The surface we are looking at belongs to a winged helix-turn-helix transcriptional regulator from Paenibacillus. It is mostly helical and largely hydrophobic, a patch of methionines, leucines and a tryptophan with basic side chains nearby. A minibinder of 79 residues covers it.

Here is the target: MIGGRWKMRIMYQLTRQEVIRYGELKRRIPNITHKVLSSKLKELEESNIVNRKEYRQTPPRVEYSLTPRGRTLMPILEAMCKWGMHNLPK

And here is the starting binder: SVRRLLRRARRLLRRVRRDVRRRGGDEPIARGTFFTLEVMERRARRSPRSPAAAPTLILILTSASAFRRIFFGGSDDDD

In silico complex, binder last:
Amino acid sequence: MIGGRWKMRIMYQLTRQEVIRYGELKRRIPNITHKVLSSKLKELEESNIVNRKEYRQTPPRVEYSLTPRGRTLMPILEAMCKWGMHNLPK
Amino acid sequence: SVRRLLRRARRLLRRVRRDVRRRGGDEPIARGTFFTLEVMERRARRSPRSPAAAPTLILILTSASAFRRIFFGGSDDDD
């Protein structure tokens, strides 16, 4: 039901940092579950909005960043969302 | 031309409206984003000769397409 809300929150965090680790991203989004976060990141990757990089090391490290497409679109969509939520009729 | 952009924007926003009604439910983010897109389209439609009309419509087309893919899934869902 609130899948779009989670994607916007994920993209917002990625806008604030060029690269962020999975664990850090989960910690910054209150109340998101591992299942939801993993699912939404996969959807964003498949849509060419988010880039995923896995470093095969011990322990393994997975990092996320916005693609160029995601980095140009996210501020626009966030502004539209914020304006609309504030200006929706009663 | 601005007329062509208007037709494209209206067509896209009709599809987005349907997606919001069927899949978005009461999601405030989807409703807010769509409301903003509708306001932008209405403004451009009412002032098509404004220097801002074409840039606004191009922004609507880009943003609404991205919004659809993010909120309602990509082509993998065979929409």
């Amino acid at each position: 039901m609130i899948g779009g809300r989670w994607k916007m929150r994920i993209m917002y965090q990625l806008t604030r940092q060029e690269v962020i680790r999975y664990g850090e991203l989960k910690r910054r989004i209150p109340n998101i579950t591992h299942k939801v976060l993993s699912s939404k990141l996969k959807e964003l990757e498949e849509s060419n909005i988010v880039n995923r990089k896995e470093y095969r090391q011990t322990p393994p490290r997975v990092e996320y960043s916005l693609t160029p497409r995601g980095r140009t679109l996210m501020p626009i969509l966030e502004a539209m969302c914020k304006w609309g939520m504030h200006n929706l009729p009663k | 031309s601005v007329r062509r952009l208007l037709r494209r924007a209206r067509r896209l926003l009709r599809r987005v409206r349907r997606d919001v009604r069927r899949r978005g439910g009461d999601e405030p983010i989807a409703r807010g984003t769509f409301f903003t897109l509708e306001v932008m389209e209405r403004r451009a439609r009412r002032s098509p000769r404004s220097p801002a009309a074409a840039p606004t419509l191009i922004l609507i087309l880009t943003s609404a397409s991205a919004f659809r893919r993010i909120f309602f899934g990509g082509s993998d869902d065979d929409d």

Every structure and binding outcome here comes from computation, not measurement.

At the start, the binder's second and third helices make the contacts. Its T36, L37, M40, L59 and S63 gather around target M80, its F35 and V39 rest on target W83, and its I29 and F71 reach target M8.

## Design 1: I29→F

We begin with I29→F, and predicted binding is stronger. Isoleucine, in the second helix, touches target M8 and C81. Phenylalanine keeps both and adds M74, L77 and E78, so its broad ring probably fills this hydrophobic site better. Nearby, binder P28 now meets target M85, while binder E27 reaches target M8 and forms a salt bridge with R9. This becomes the running best.

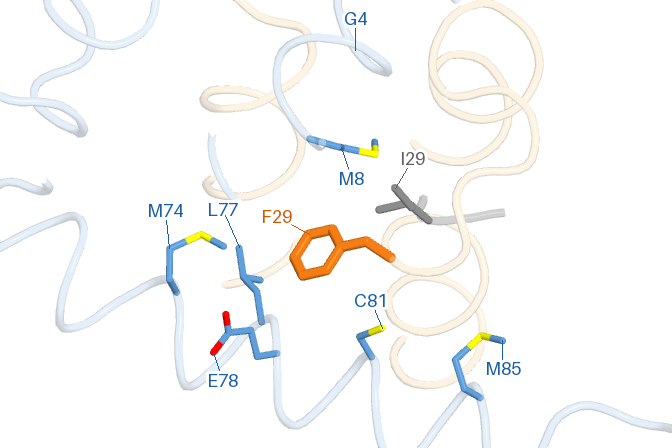
I29→F, with the old side chain gray, the new one orange and target residues, including M8, M74, L77 and C81, blue. Each close-up shows one of several predicted models, with close polar atoms joined by dashes; the description keeps to bonds found in a majority of the models.

## Design 2: E27→Y

With E27→Y, the modelled interaction gets weaker. From the loop before the second helix, tyrosine still lies against target R5 and M8, but it has no charge to pair with R9. Binder F29 and A30 also lose target M8, and binder F71 loses target M74. We keep glutamate.

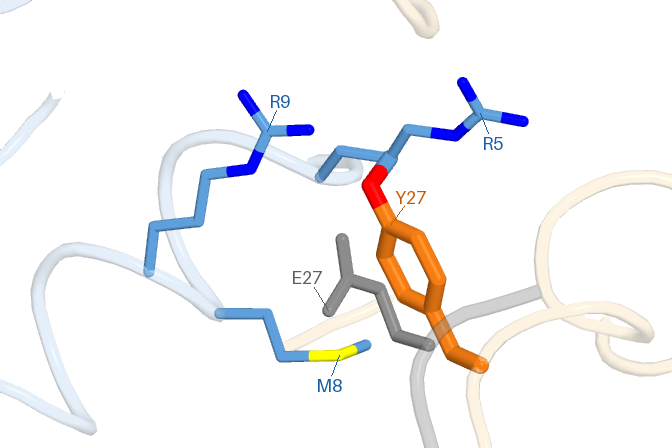
E27→Y beside target R5, M8 and R9.

## Design 3: F29→D and T36→L

Together, F29→D and T36→L are predicted to weaken binding greatly. No reliable complex emerges, so we reason from the old contacts. Aspartate would put a charge in the ring's hydrophobic site, and leucine cannot reproduce threonine's side-chain hydrogen bonding where T36 meets the backbone of target M80 and G84. Either could be responsible, and neither is kept.

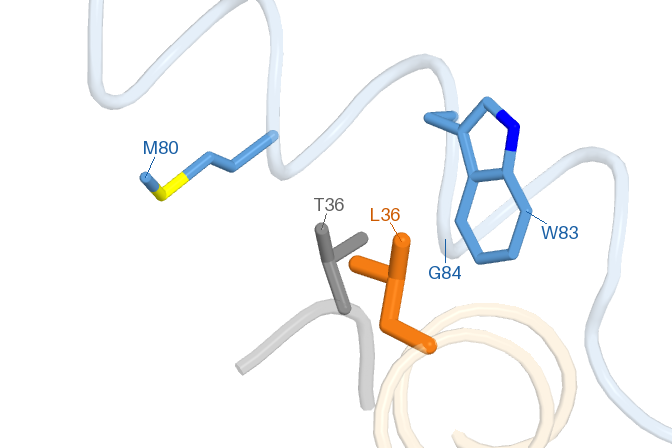
T36→L laid onto the earlier pose, with target M80, W83 and G84.

## Design 4: E27→A

The E27→A design is predicted to bind far more weakly, and its placement is uncertain. Alanine gives up the charge that pairs with target R9 and most of the side chain lying along R5 and M8. Tyrosine preserves that packing, which may explain its milder penalty. Glutamate stays.

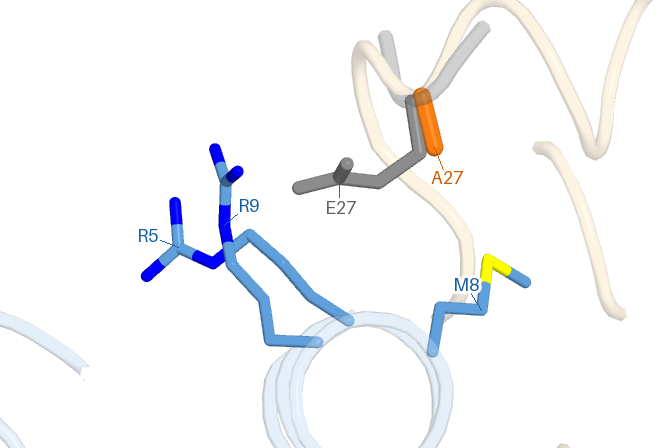
E27→A superimposed on the earlier pose, near target R5, M8 and R9.

## Design 5: G24→A

For G24→A, the modelled interaction gets stronger. Glycine, in the same loop, only grazes target R5 and M8, whereas alanine settles against M8. The methyl group plausibly adds a little hydrophobic contact, and it may also steady the loop. We carry it into the running best.

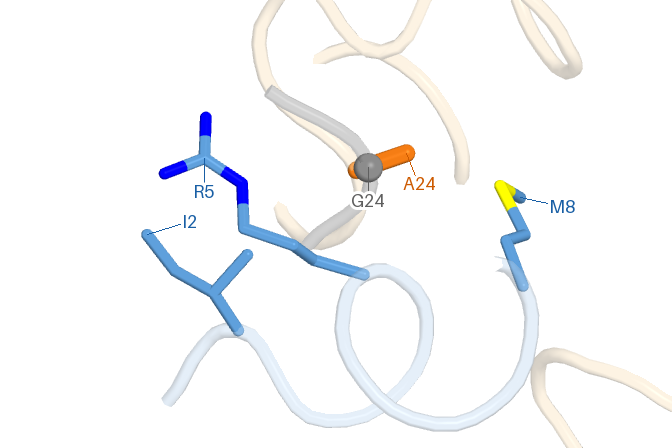
G24→A with target I2, R5 and M8.

## Design 6: A24→W

Now take A24→W: predicted binding is much weaker. Alanine fits against target M8, but with tryptophan there is no dependable bound structure. The likely reading is that this spot has room for a methyl group and too little for a double ring. Alanine remains.

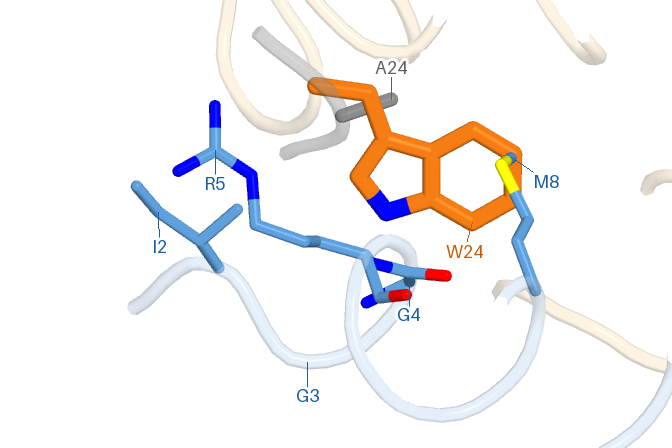
A24→W placed on the earlier pose, among target I2, G3, G4, R5 and M8.

## Design 7: P28→F and A30→V

Pairing P28→F with A30→V makes the modelled interaction far weaker. In the running best, these residues near the start of the second helix touch target M85 and M8, respectively. The new contacts are unresolved. Extra bulk could crowd either site, or losing proline could reshape the helix entrance. We take neither forward.

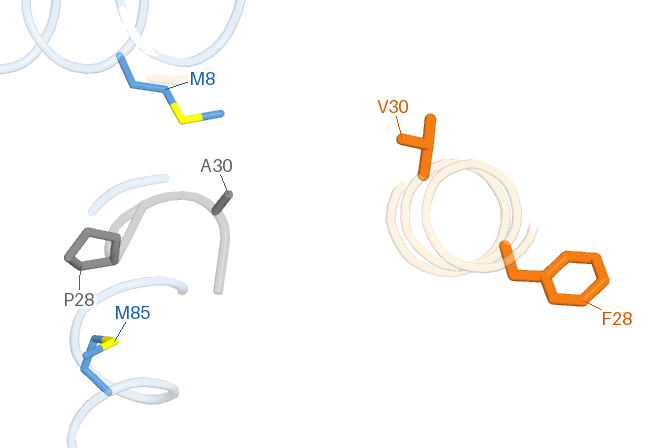
P28→F and A30→V overlaid on the earlier pose, with target M8 and M85.

## Design 8: G32→Q

G32→Q is predicted to weaken binding sharply, leaving no trustworthy pose. This second-helix glycine only brushes target M80, C81, G84 and M85. But light contact need not mean spare room: the helix probably passes too close to the target to admit glutamine. We retain glycine.

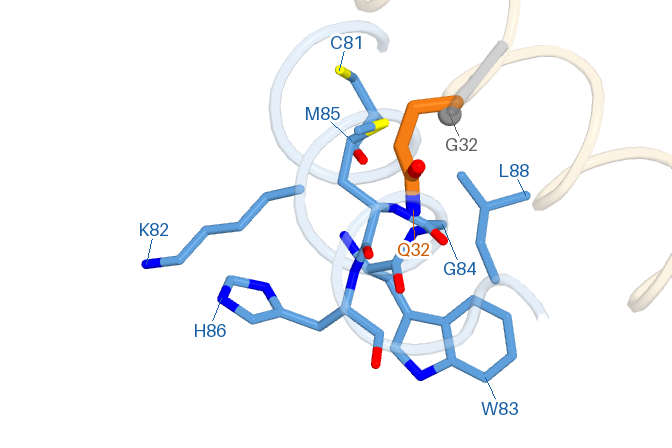
G32→Q set onto the earlier pose, facing target residues including C81, G84 and M85.

## Design 9: R31→Y

With R31→Y, predicted binding is much weaker. Arginine, also in the second helix, merely skims target L88, and the variant cannot be placed with confidence. The contacts do not explain a loss this large. The running best stands.

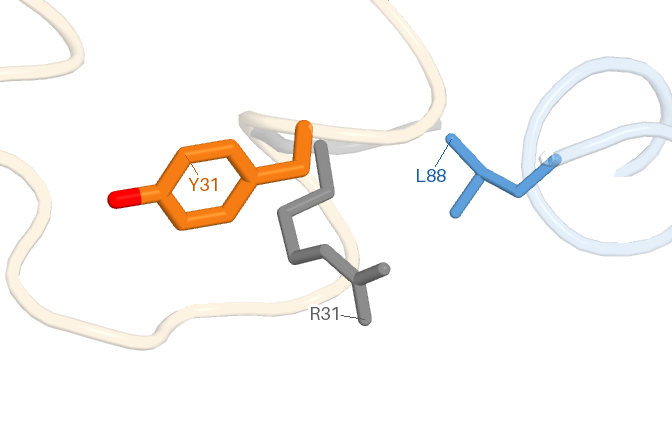
R31→Y next to target L88.

## Design 10: F35→L

The F35→L design is predicted to bind far more weakly. Phenylalanine spreads from the second helix across target W83, G84, N87, L88 and P89. We have no reliable picture of leucine's contacts, but its smaller, branched side chain presumably cannot cover what the flat ring does. F35 stays.

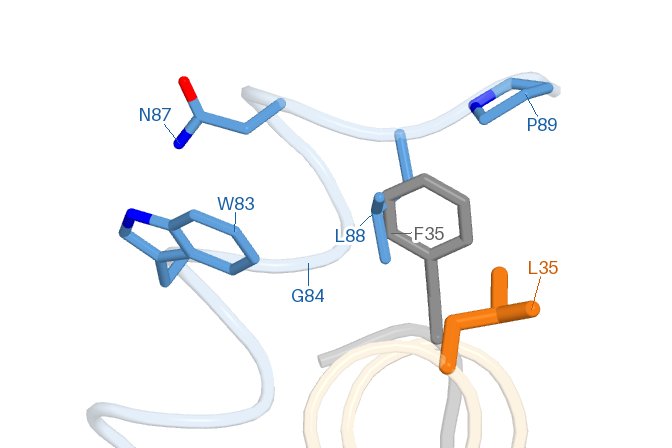
F35→L with target W83, G84, N87, L88 and P89.

## Design 11: P28→V and F29→T

After P28→V and F29→T, the modelled interaction gets much weaker, with no clear bound arrangement. Small, polar threonine seems a poor substitute for a ring reaching from target M8 to M74 and L77. However, the proline against target M85 goes too, so we cannot divide the blame. Both replacements are dropped.

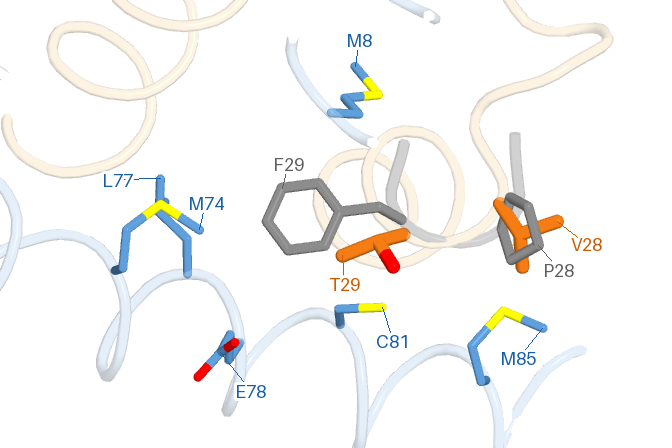
P28→V and F29→T laid onto the earlier pose, with target M8, M74, L77, C81 and M85.

## Design 12: F29→M

On its own, F29→M is predicted to weaken binding greatly. Methionine holds on to target M8 and C81 but misses M74, L77 and E78, just as the starting isoleucine does. Being hydrophobic is apparently not enough here, and the ring's breadth and rigidity seem to matter. We keep phenylalanine.

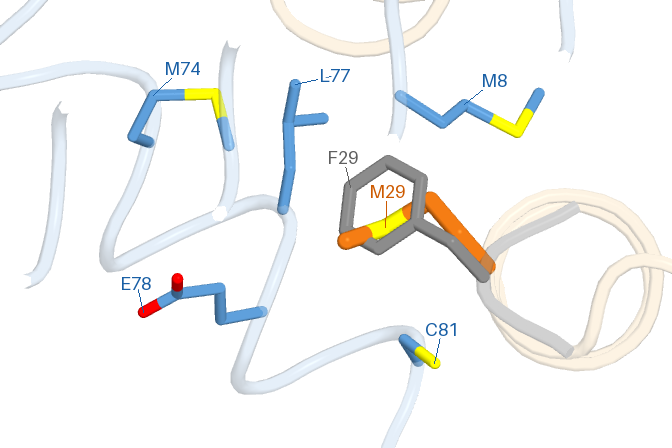
F29→M among target M8, M74, L77, E78 and C81.

## Design 13: A24→D and E27→L

Combine A24→D with E27→L, and predicted binding is far weaker. The pose is uncertain, but leucine cannot form the salt bridges that binder E27 now makes with target R5 and R9. Aspartate, meanwhile, would bring a charge up against target M8. The loop keeps its net charge, which suggests that where the charge sits matters. Neither replacement survives.

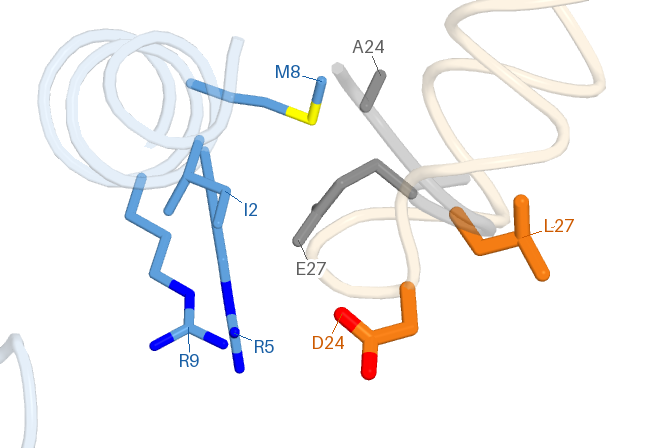
A24→D and E27→L near target I2, R5, M8 and R9.

## Design 14: R22→Y and S63→V

The design carrying R22→Y and S63→V is predicted to bind more tightly. In the first helix, position 22 trades a glancing contact with target M1 for one with I2. In the third, valine rests on target M80 as serine does, and being nonpolar may suit it better.

Elsewhere, binder T33 gains a hydrogen bond to the backbone of target L77 and loses contact with C81, while binder L59 and A66 part from target M80 and L73, respectively. We cannot credit either replacement alone, and both join the running best.

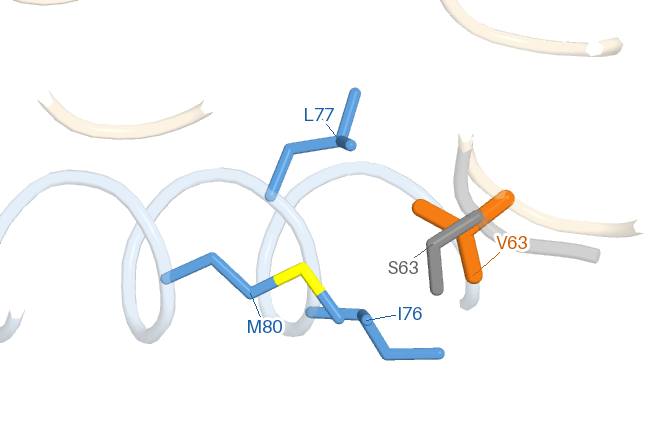
S63→V beside target I76, L77 and M80.

## Design 15: F29→N and A66→I

With F29→N and A66→I, the modelled interaction gets far weaker, and no convincing complex appears. Asparagine would put a polar amide in the ring's hydrophobic site. Isoleucine adds bulk in the third helix, where alanine hardly reaches target R69 and L73. The other designs at position 29 make asparagine a suspect, though its effect is not isolated. We keep neither.

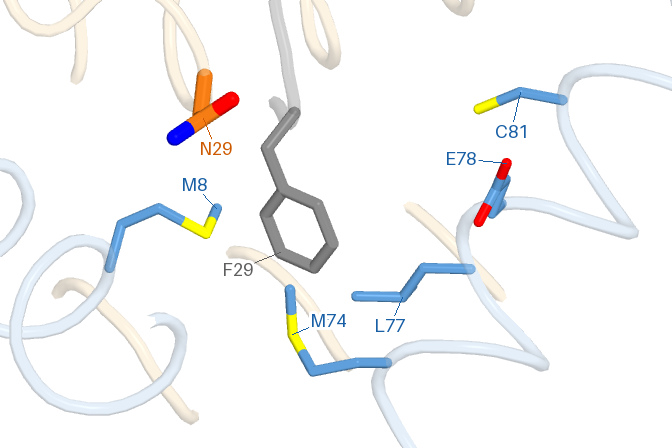
F29→N with target M8, M74, L77, E78 and C81.

## Design 16: F67→M and F71→P

F67→M and F71→P together are predicted to weaken binding severely, and the bound geometry is unclear. In the running best, binder F67 leans on target L77, and binder F71 on target K7, M8 and M11. Both rings are removed, and proline may also distort the third helix. The running best is unchanged.

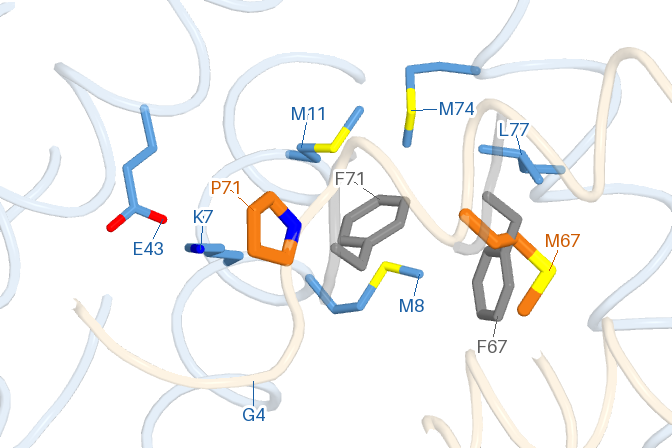
F67→M and F71→P among target residues including K7, M8, M11 and L77.

## The overall best and what the target wants

Design 14 is the overall best. It carries R22→Y, G24→A, I29→F and S63→V, and is predicted to bind far more tightly than the start, with a confidently modelled interface.

Here is its sequence: SVRRLLRRARRLLRRVRRDVRYRAGDEPFARGTFFTLEVMERRARRSPRSPAAAPTLILILTVASAFRRIFFGGSDDDD

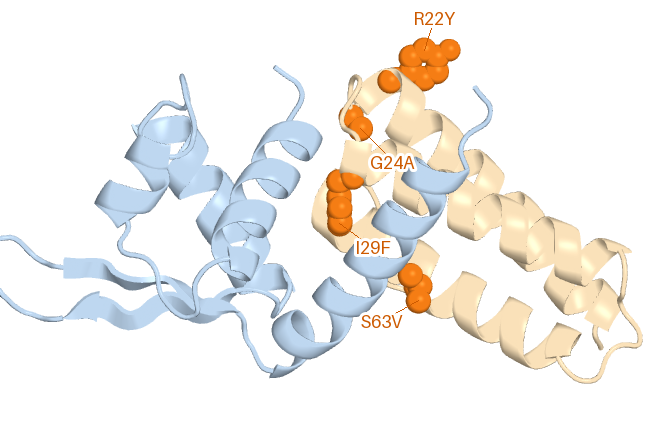
The whole final complex, with the target pale blue, the binder pale orange and side chains that differ from the start as orange spheres.

So what do the predictions favor? First, broad aromatic side chains on the hydrophobic surface: binder F29 among target M8, M74, L77 and C81, and binder F35 across target W83 and L88. Binder F67 and F71 extend that cover, though they are tested only as a pair. Around target M80, the best design places nonpolar L37, M40 and V63.

Second, they favor well-placed polar groups, most clearly an acidic side chain at binder position 27, facing target R5 and R9. Binder T33 and T36 add hydrogen bonds to the target backbone, although neither is tested alone.

Third, they favor small residues where the fit looks close, with alanine at binder position 24 and glycine at 32. They argue against bulk at those two positions, against smaller or polar substitutes for F29, against shrinking F35 or neutralizing E27, and against assuming that a lightly touching residue such as binder R31 is free to change.